The target was quinol monooxygenase, possibly a single domain of it, and the binder was a nanobody. Every structure and every verdict on binding below was computed, and none was measured at the bench. Residues are numbered sequentially along each chain as shown, not by an antibody scheme.

Target sequence: MSDSVVAVVTFRPLPGRGPEVVELLAPIIAGVHEEPGCLLYALNEASDGSFWFVEKWATAADAERHSRSSPALPVLAERLSPLLEGVPVIVQGVAHPLGDPVKGAL

Starting nanobody: QVQLVEYGGGSVQAGGYLRLSCVASGSTSSIRYNGWYRQAPGKERELVASINGDGTTNYADSVKGRFTISRDNAKNTVYLQMNSLKPEDTAVYYCAALTRQNPLILYWGQGTQVTVSS

Backbone model:
């Protein structure tokens, strides 16, 4: 059983504000990559203009520390939220690695 | 699902002190960050002081040594002790919180006015 934690966060910028969101997130993402246990923190943009993060944390404790104490989260909440339609949707879970151990796992 | 109400604002002369309180209700056990922010007329809102889920505090340079944030979890209350107040501290002060369930959403209080006269 994997100890790692995977999360997906989806959100949608206000019309025309996508480039501003990317610019805001660049230094924040770089900082999150330095947090203990961050294995993946990756921003993606869908063709309809929505965005989603894929996150992977080495352990549940690392994910909890990020959630509890990361300096990135209040900055994101303060600066990103005004650029968005609605609120981000967050799904966190455990992996079920199936098939090939590289291709079937995040 | 978290509501925040600020108390303790008012008028004071420069050099004086005030203590602000932020009382939380609702799903308060999920709070992972509390912050005090302020907004003066014509200025952008700025972070003044914060306290993370692990108790780590942070302060804006303009208030270091004069302001202290603290949290009483039994009362679901966060305080901002403001000493040696200056006219430039005049602003509406807002408390804010992040929750575990929605770590990208700040919940805001309505704000309380602090006026420091010379």
């Amino acid at each position: 059983m994997s100890d790692s934690v995977v999360a997906v966060v989806t959100f949608r910028p206000l019309p025309g504000r996508g480039p501003e969101v990317v610019e805001l997130l660049a230094p924040i993402i770089a900082g999150v990559h330095e947090e203990p246990g961050c294995l993946l923190y990756a921003l993606n943009e869908a063709s309809d203009g929505s965005f989603w993060f894929v996150e992977k944390w080495a352990t549940a404790a690392d994910a909890e520390r990020h959630s509890r104490s990361s300096p990135a989260l209040p900055v994101l909440a303060e600066r990103l939220s005004p650029l968005l339609e609605g609120v981000p949707v967050i799904v966190q879970g455990v992996a079920h690695p199936l098939g090939d151990p590289v291709k079937g796992a995040l | 699902q978290v509501q925040l109400v600020e108390y303790g604002g008012g008028s004071v002369q420069a050099g004086g002190y005030l203590r602000l309180s932020c009382v939380a209700s609702g799903s308060t056990s999920s709070i992972r960050y509390n912050g005090w922010y302020r907004q003066a007329p014509g200025k952008e809102r700025e972070l003044v002081a914060s306290i993370n889920g692990d108790g780590t505090t942070n302060y804006a340079d303009s208030v270091k040594g004069r302001f202290t944030i603290s949290r009483d979890n039994a009362k679901n209350t966060v305080y901002l002790q403001m000493n040696s107040l200056k006219p430039e501290d005049t602003a509406v002060y807002y408390c804010a919180a992040l929750t575990r369930q929605n770590p990208l959403i700040l919940y805001w209080g309505q704000g309380t006015q602090v006026t420091v006269s010379s």

The site posed a mixed chemical problem. Its helices offered a greasy surface, L73, P74, L76 and A77, bordered by the charged E64, R68 and E78 and the polar S67 and S69. V9 and I90 on strands, with V87 and P88 on a loop, extended the greasy part. A binder therefore had to bury oil against oil while answering charges of both signs close by. In the starting model, CDR1 and CDR2 of the nanobody lay over the polar and charged end, and CDR3 covered much of the greasy surface. This design was the first reference.

G to R at position 53

For binding to the target, G to R at position 53 in CDR2 was predicted to be harmful, and the reference stayed as it was. The binder's G53 had met the target's R68 through hydrogen bonds between the two backbones. With R53 the model settled on no reliable placement, so no new contacts can be described. A likely reason is that a long side chain intruded where glycine has none.

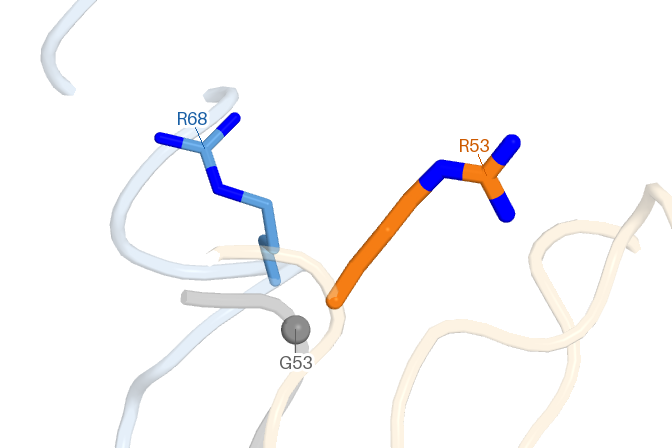
G to R at position 53 of the binder, with the old side chain in gray, the new one in orange and the target's R68 in blue. In every panel, a dashed line is a polar contact in that particular model; some don't hold up in repeat predictions, and the text doesn't count them.

G to N at position 53

The mutant with N for G at position 53 was predicted to bind the target less avidly than the reference, which was retained. The same backbone pairing with the target's R68 was at stake, and again the interface could not be modelled with confidence. N is smaller than R and uncharged, so the added bulk may itself have been the difficulty.

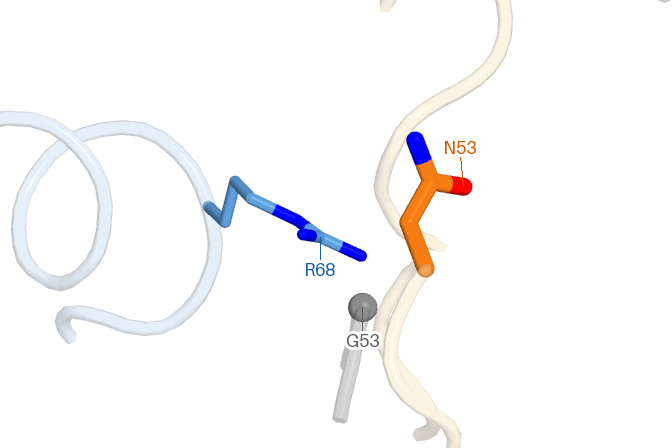
G to N at position 53 of the binder, near the target's R68.

Y to F at position 33

Predicted binding after Y to F at position 33 in CDR1 was reduced, tentatively, and the reference did not change. Y33 had rested against the target's P74, and the mutant gave no dependable pose. F keeps the aromatic ring and lacks only the hydroxyl, which may therefore have mattered. No hydrogen bond from that group to the target was seen, however, so the contacts do not explain the loss.

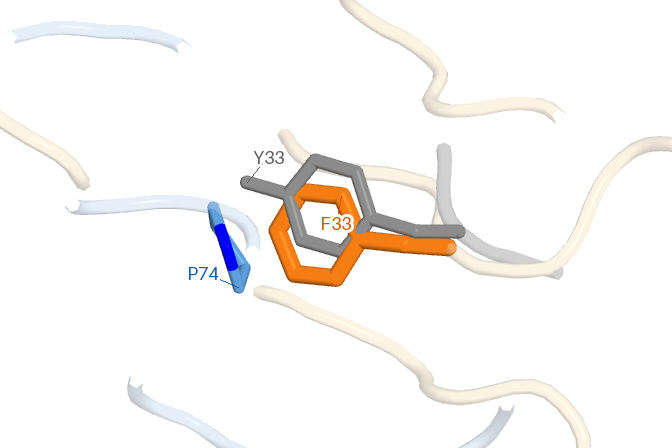
Y to F at position 33 of the binder, beside the target's P74.

D to N at position 54

The reading for D to N at position 54 in CDR2 was a probable loss in affinity, as modelled, and the reference was kept. D54 had hydrogen-bonded to the target's S69, whereas N54 had no trustworthy placement. N is similar in size and can still form hydrogen bonds, so the missing negative charge, close to the positive R68, is the likelier cause.

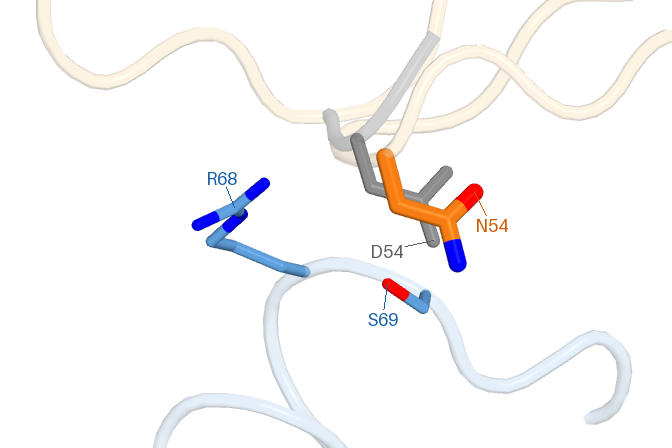
D to N at position 54 of the binder, near the target's R68 and S69.

L to S at position 106

Set against the reference, the mutant with S for L at position 106 in CDR3 was computed to be worse, and it was not carried forward. L106 had lain against the target's A77 and the side chain of E78. The mutant's own interface stayed unresolved. S is small and polar, and probably could not replace the greasy contact that L had supplied.

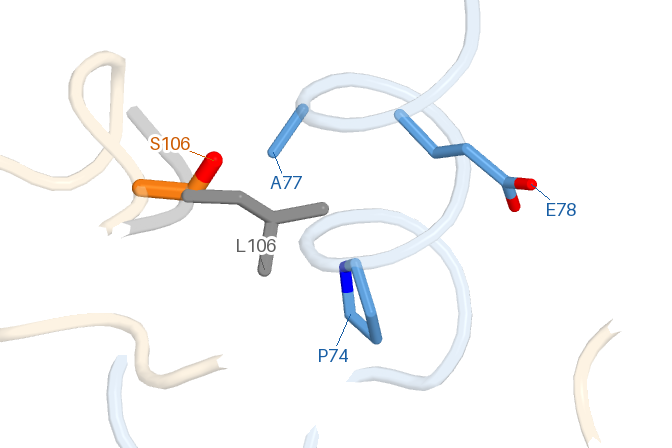
L to S at position 106 of the binder, laid onto the earlier design's pose, near the target's P74, A77 and E78.

R to L at position 32

For binding to the target, R to L at position 32 in CDR1 was predicted to be beneficial, and this mutant became the reference. R32 had formed a salt bridge with the target's E64 but had also sat close to R68, a like charge. L32 gave up both and nestled against S67. In CDR3, L104 now reached the target's V9 and F11, while the binder's R100 came near R68. Relief of repulsion at position 32 may have helped, although R100 brought some of it back, so the explanation is partial.

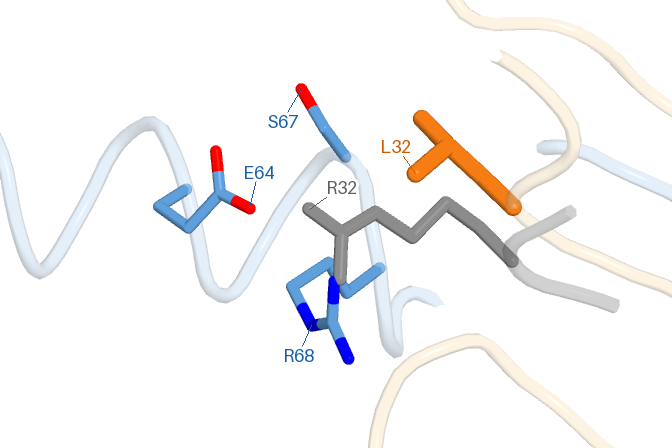
R to L at position 32 of the binder, near the target's E64, S67 and R68.

L to R at position 98

The mutant with R for L at position 98 in CDR3 was predicted to bind the target far less avidly than the reference, which was left in place. L98 had been seated on the target's L73 and P74, and R98 yielded no pose worth interpreting. Placing a charged side chain against a greasy surface is a plausible cause of so large a loss.

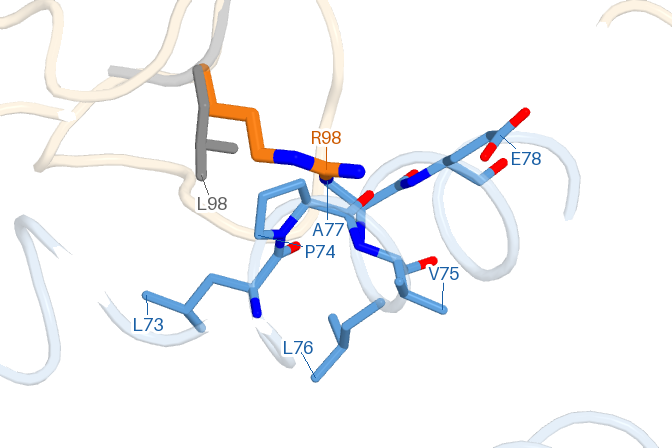
L to R at position 98 of the binder, laid onto the earlier design's pose, over the target's L73, P74 and A77.

R to K at position 100

Predicted binding after R to K at position 100 in CDR3 was strongly reduced, and the reference stood. In the reference, R100 formed a salt bridge with the target's E64 despite lying near R68. K100 carries the same charge, yet its interface was not confidently modelled. Charge alone was apparently not enough; the broader head group of R, with more hydrogen-bonding capacity, may suit this place better.

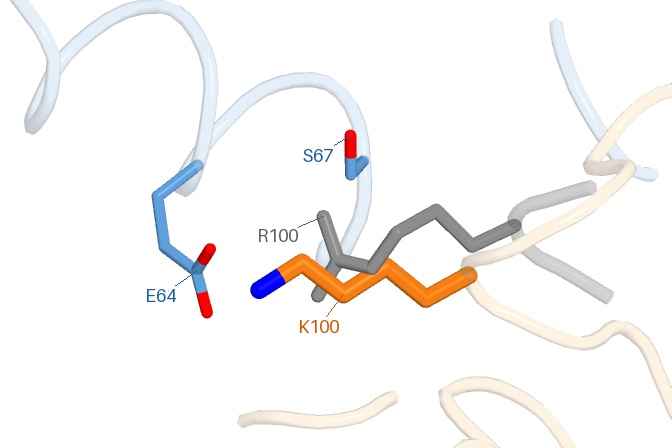
R to K at position 100 of the binder, near the target's E64 and S67.

N to R at position 52 with L to V at position 104

The reading for N to R at position 52 in CDR2, combined with L to V at position 104 in CDR3, was a probable large loss in affinity, as modelled. The reference was kept. N52 had touched the target's S69, and L104 had filled a greasy pocket lined by V9, F11, L76, L80, L84 and P88. No reliable contacts emerged for either new residue. The shorter V may have filled the pocket less well, and R may have been too large or too charged beside S69, but the pair cannot be separated.

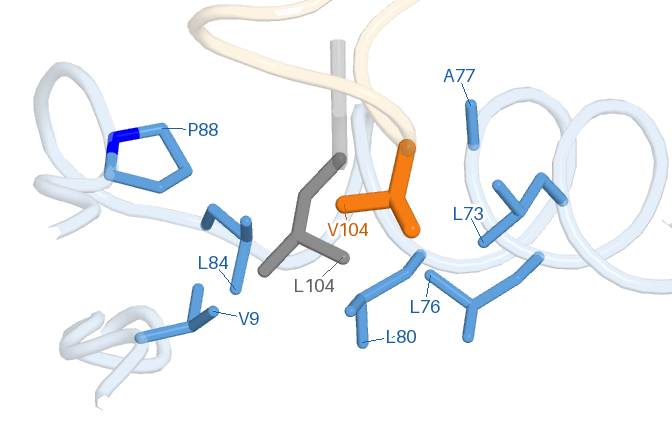
L to V at position 104 of the binder, from the mutant that also carried N to R at position 52, laid onto the earlier design's pose near the target's V9, L76 and P88.

N to Y at position 52

Set against the reference, the mutant with Y for N at position 52 was computed to be far worse, and it was set aside. N52 had again been in contact with the target's S69, and the model could not place Y52 dependably. Y is much bulkier than N and may have crowded this close approach.

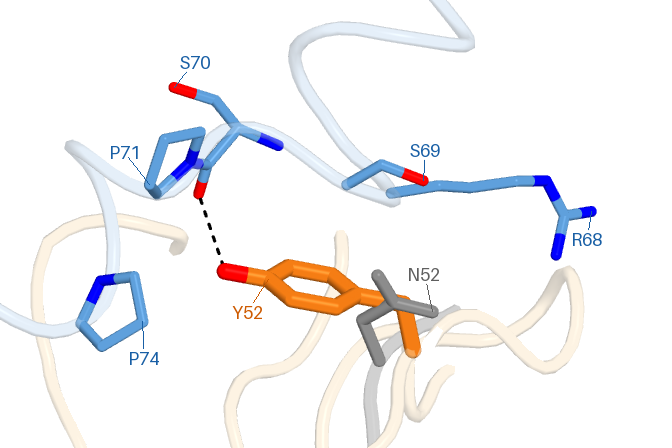
N to Y at position 52 of the binder, near the target's R68, S69 and P74.

S to F at position 29

For binding to the target, S to F at position 29 in CDR1 was predicted to be beneficial, and the mutant became the new reference. Neither S29 nor F29 held a lasting contact with the target, so any effect was indirect. Elsewhere, the binder's L32 now touched R68, and the backbones of L104 and L106 hydrogen-bonded to S81, while L104 let go of L84. The larger, greasy F may have steadied the binder's own loop, but the contacts do not show this.

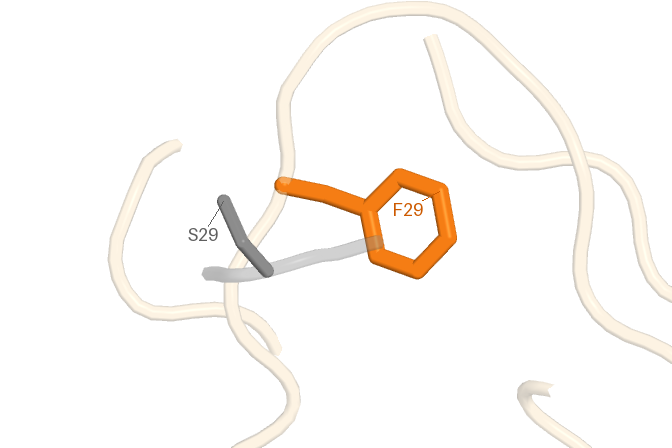
S to F at position 29 of the binder, with no target residue close enough to be drawn.

T to V at position 56

The mutant with V for T at position 56 in CDR2 was predicted to bind the target more avidly than the reference, and it took over that role. Position 56 had no steady contact with the target before or after. The visible change was at the binder's D54, which exchanged its hydrogen bond to S69 for a salt bridge with R68. That pairing of opposite charges may account for the gain, though how V56 favored it is unclear.

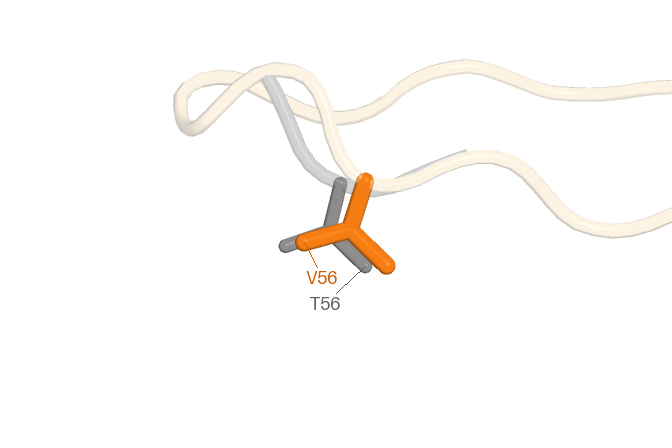
T to V at position 56 of the binder, with no target residue close enough to be drawn.

N to G at position 102

Predicted binding after N to G at position 102 in CDR3 was strongly reduced, and the reference was unchanged. N102 had made only marginal contact with the target's V87 and P88, and the mutant had no well-defined interface. Losing so little contact hardly explains so large an effect. Glycine also makes a backbone more flexible, which may have unsettled the loop.

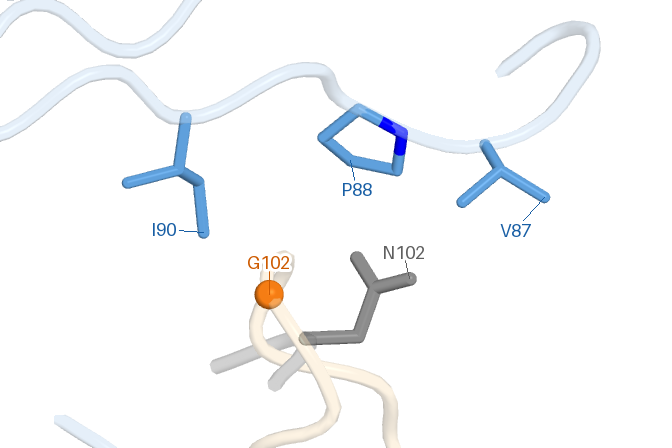
N to G at position 102 of the binder, laid onto the earlier design's pose, near the target's V87, P88 and I90.

L to I at position 98 with P to I at position 103

The reading for L to I at position 98, combined with P to I at position 103, both in CDR3, was a probable gain in affinity, as modelled, and the double mutant became the reference. I98 kept the target's P74 and A77 but left L73, which I103 now covered together with S67, having moved off I90. The side chain of the binder's N102 gained a hydrogen bond to the backbone of P88, L104 reached I90, and I105 met V87. In exchange, L32 lost R68, and L104 lost F11 and L80. Both new side chains are greasy and suit this surface, but their separate shares are unknown.

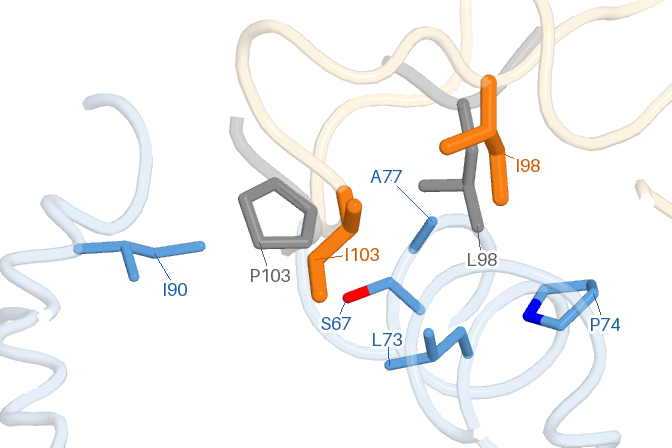
L to I at position 98 and P to I at position 103 of the binder, near the target's S67, L73, P74, A77 and I90.

T to L at position 57

Set against the reference, the mutant with L for T at position 57 in CDR2 was computed to be equivalent, and it was not adopted. Neither side chain held a steady contact with the target. D54 additionally came to rest against S69, with no predicted benefit. A residue facing away from the target would be expected to tolerate such a change.

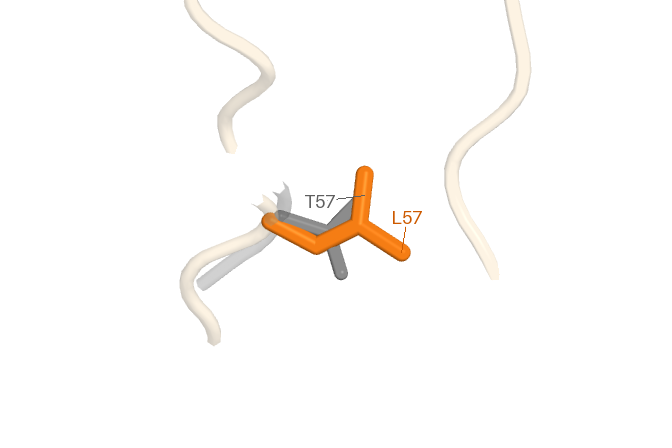
T to L at position 57 of the binder, with no target residue close enough to be drawn.

Y to W at position 33

For binding to the target, Y to W at position 33 was predicted to be harmful, and the reference remained. W33 still leaned on the target's P74, so the direct contact survived. The differences lay in CDR3: N102 lost its hydrogen bond to the backbone of P88, L104 lost I90, and I105 moved from V87 to P88, while I103 gained I90. The bulkier W may have displaced that loop.

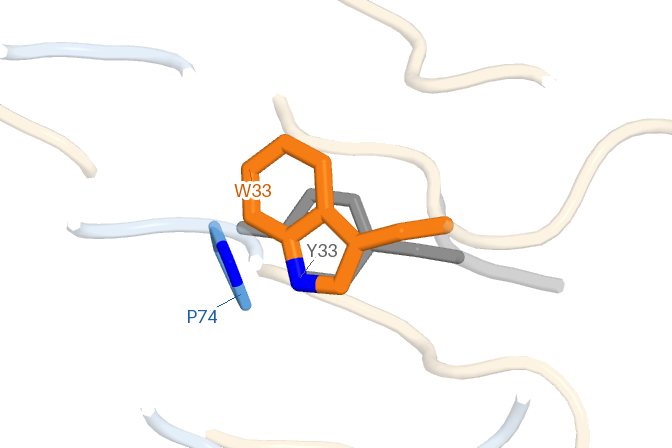
Y to W at position 33 of the binder, beside the target's P74.

N to K at position 58

The mutant with K for N at position 58 in CDR2 was predicted to bind the target about as well as the reference, which was kept. Neither residue had a steady contact with the target, so the added positive charge probably lay too far away to matter.

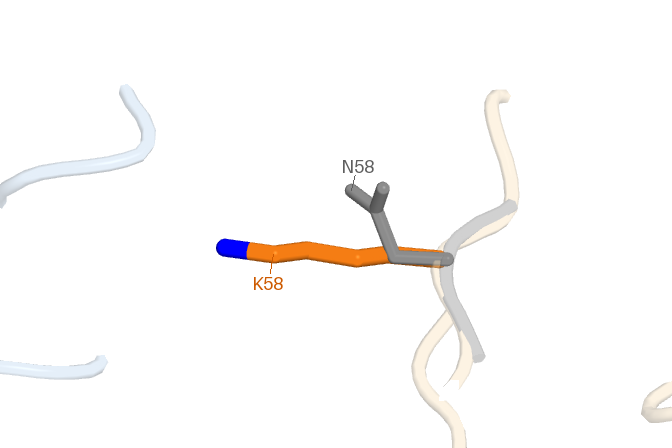
N to K at position 58 of the binder, with no target residue close enough to be drawn.

D to R at position 54

Predicted binding after D to R at position 54 was strongly reduced, and the reference held. D54 had formed a salt bridge with the target's R68, and R54 found no credible position. Reversing the charge would set like against like, which is a sufficient reason for a large loss.

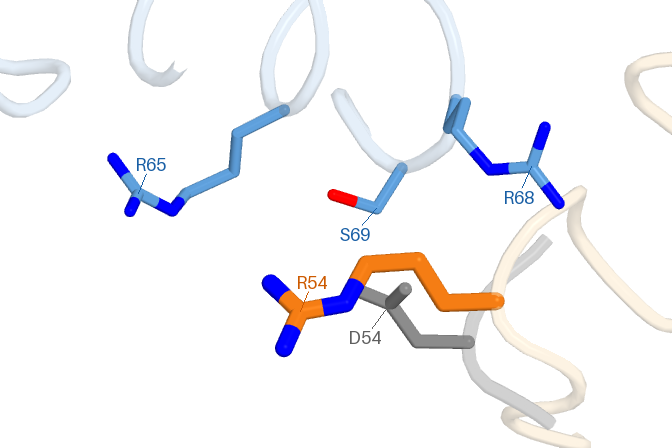
D to R at position 54 of the binder, near the target's R65, R68 and S69.

I to M at position 98

The reading for I to M at position 98 was a probable loss in affinity, as modelled, and the reference was retained. M98 stayed on the target's P74 but exchanged A77 for L73. Elsewhere, I103 gained I90, while N102 lost its hydrogen bond to the backbone of P88 and L104 lost I90. M is greasy too, but longer and more flexible, and may have fitted less neatly.

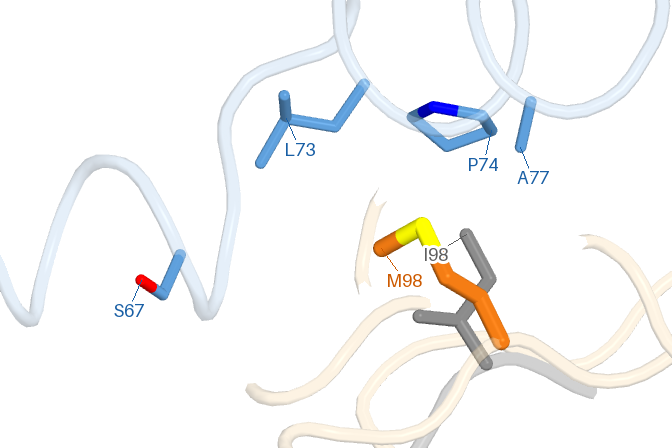
I to M at position 98 of the binder, near the target's S67, L73, P74 and A77.

The best design

The best design overall was the double mutant with I98 and I103, which also carried L32, F29 and V56. It was predicted to bind far better than the starting nanobody, through a confidently modelled interface.

Final nanobody: QVQLVEYGGGSVQAGGYLRLSCVASGSTFSILYNGWYRQAPGKERELVASINGDGVTNYADSVKGRFTISRDNAKNTVYLQMNSLKPEDTAVYYCAAITRQNILILYWGQGTQVTVSS

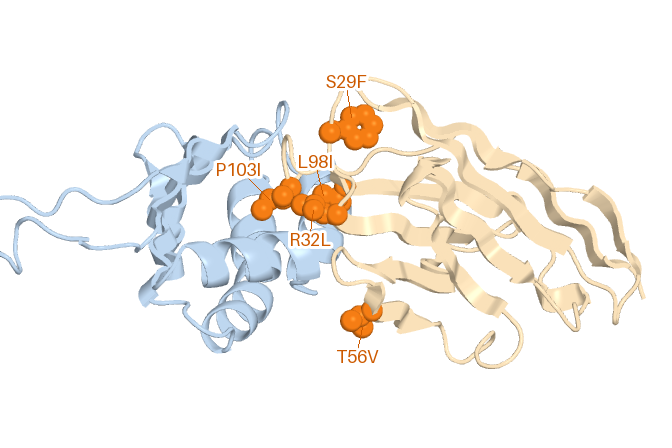
The whole final complex, with the target in pale blue, the binder in pale orange and the side chains that differ from the start shown as orange spheres.

What this target wants from a binder

The predictions favor a greasy CDR3 set against the target's L73, P74, L76, A77, V87, P88 and I90. Position 98 wants a compact aliphatic side chain: R was strongly disfavored, and M did worse than I. The benefit of I over L there remains tied to I103. L106 should stay greasy, since S was disfavored. L104 fills its pocket well, but V was tried only alongside another substitution.

Charges need exact placement. D54 faces the target's R68, and both neutral N and positive R were predicted to weaken binding. R100 answers E64, and K was a poor substitute. At position 32, by contrast, uncharged L was preferred to R.

Close approaches leave little room for change. G53 should remain glycine, as both R and N were disfavored. N52 should stay small, since Y was strongly disfavored, while R there was never tested alone. Y33 was preferred to both F and W, and N102 to G.

Positions 57 and 58 tolerated substitution without predicted gain. F29 and V56 were favored without touching the target, so residues outside the contact surface also merit attention. What to avoid, above all, is charge against the greasy surface, positive charge at position 54, and bulk at positions 52 and 53.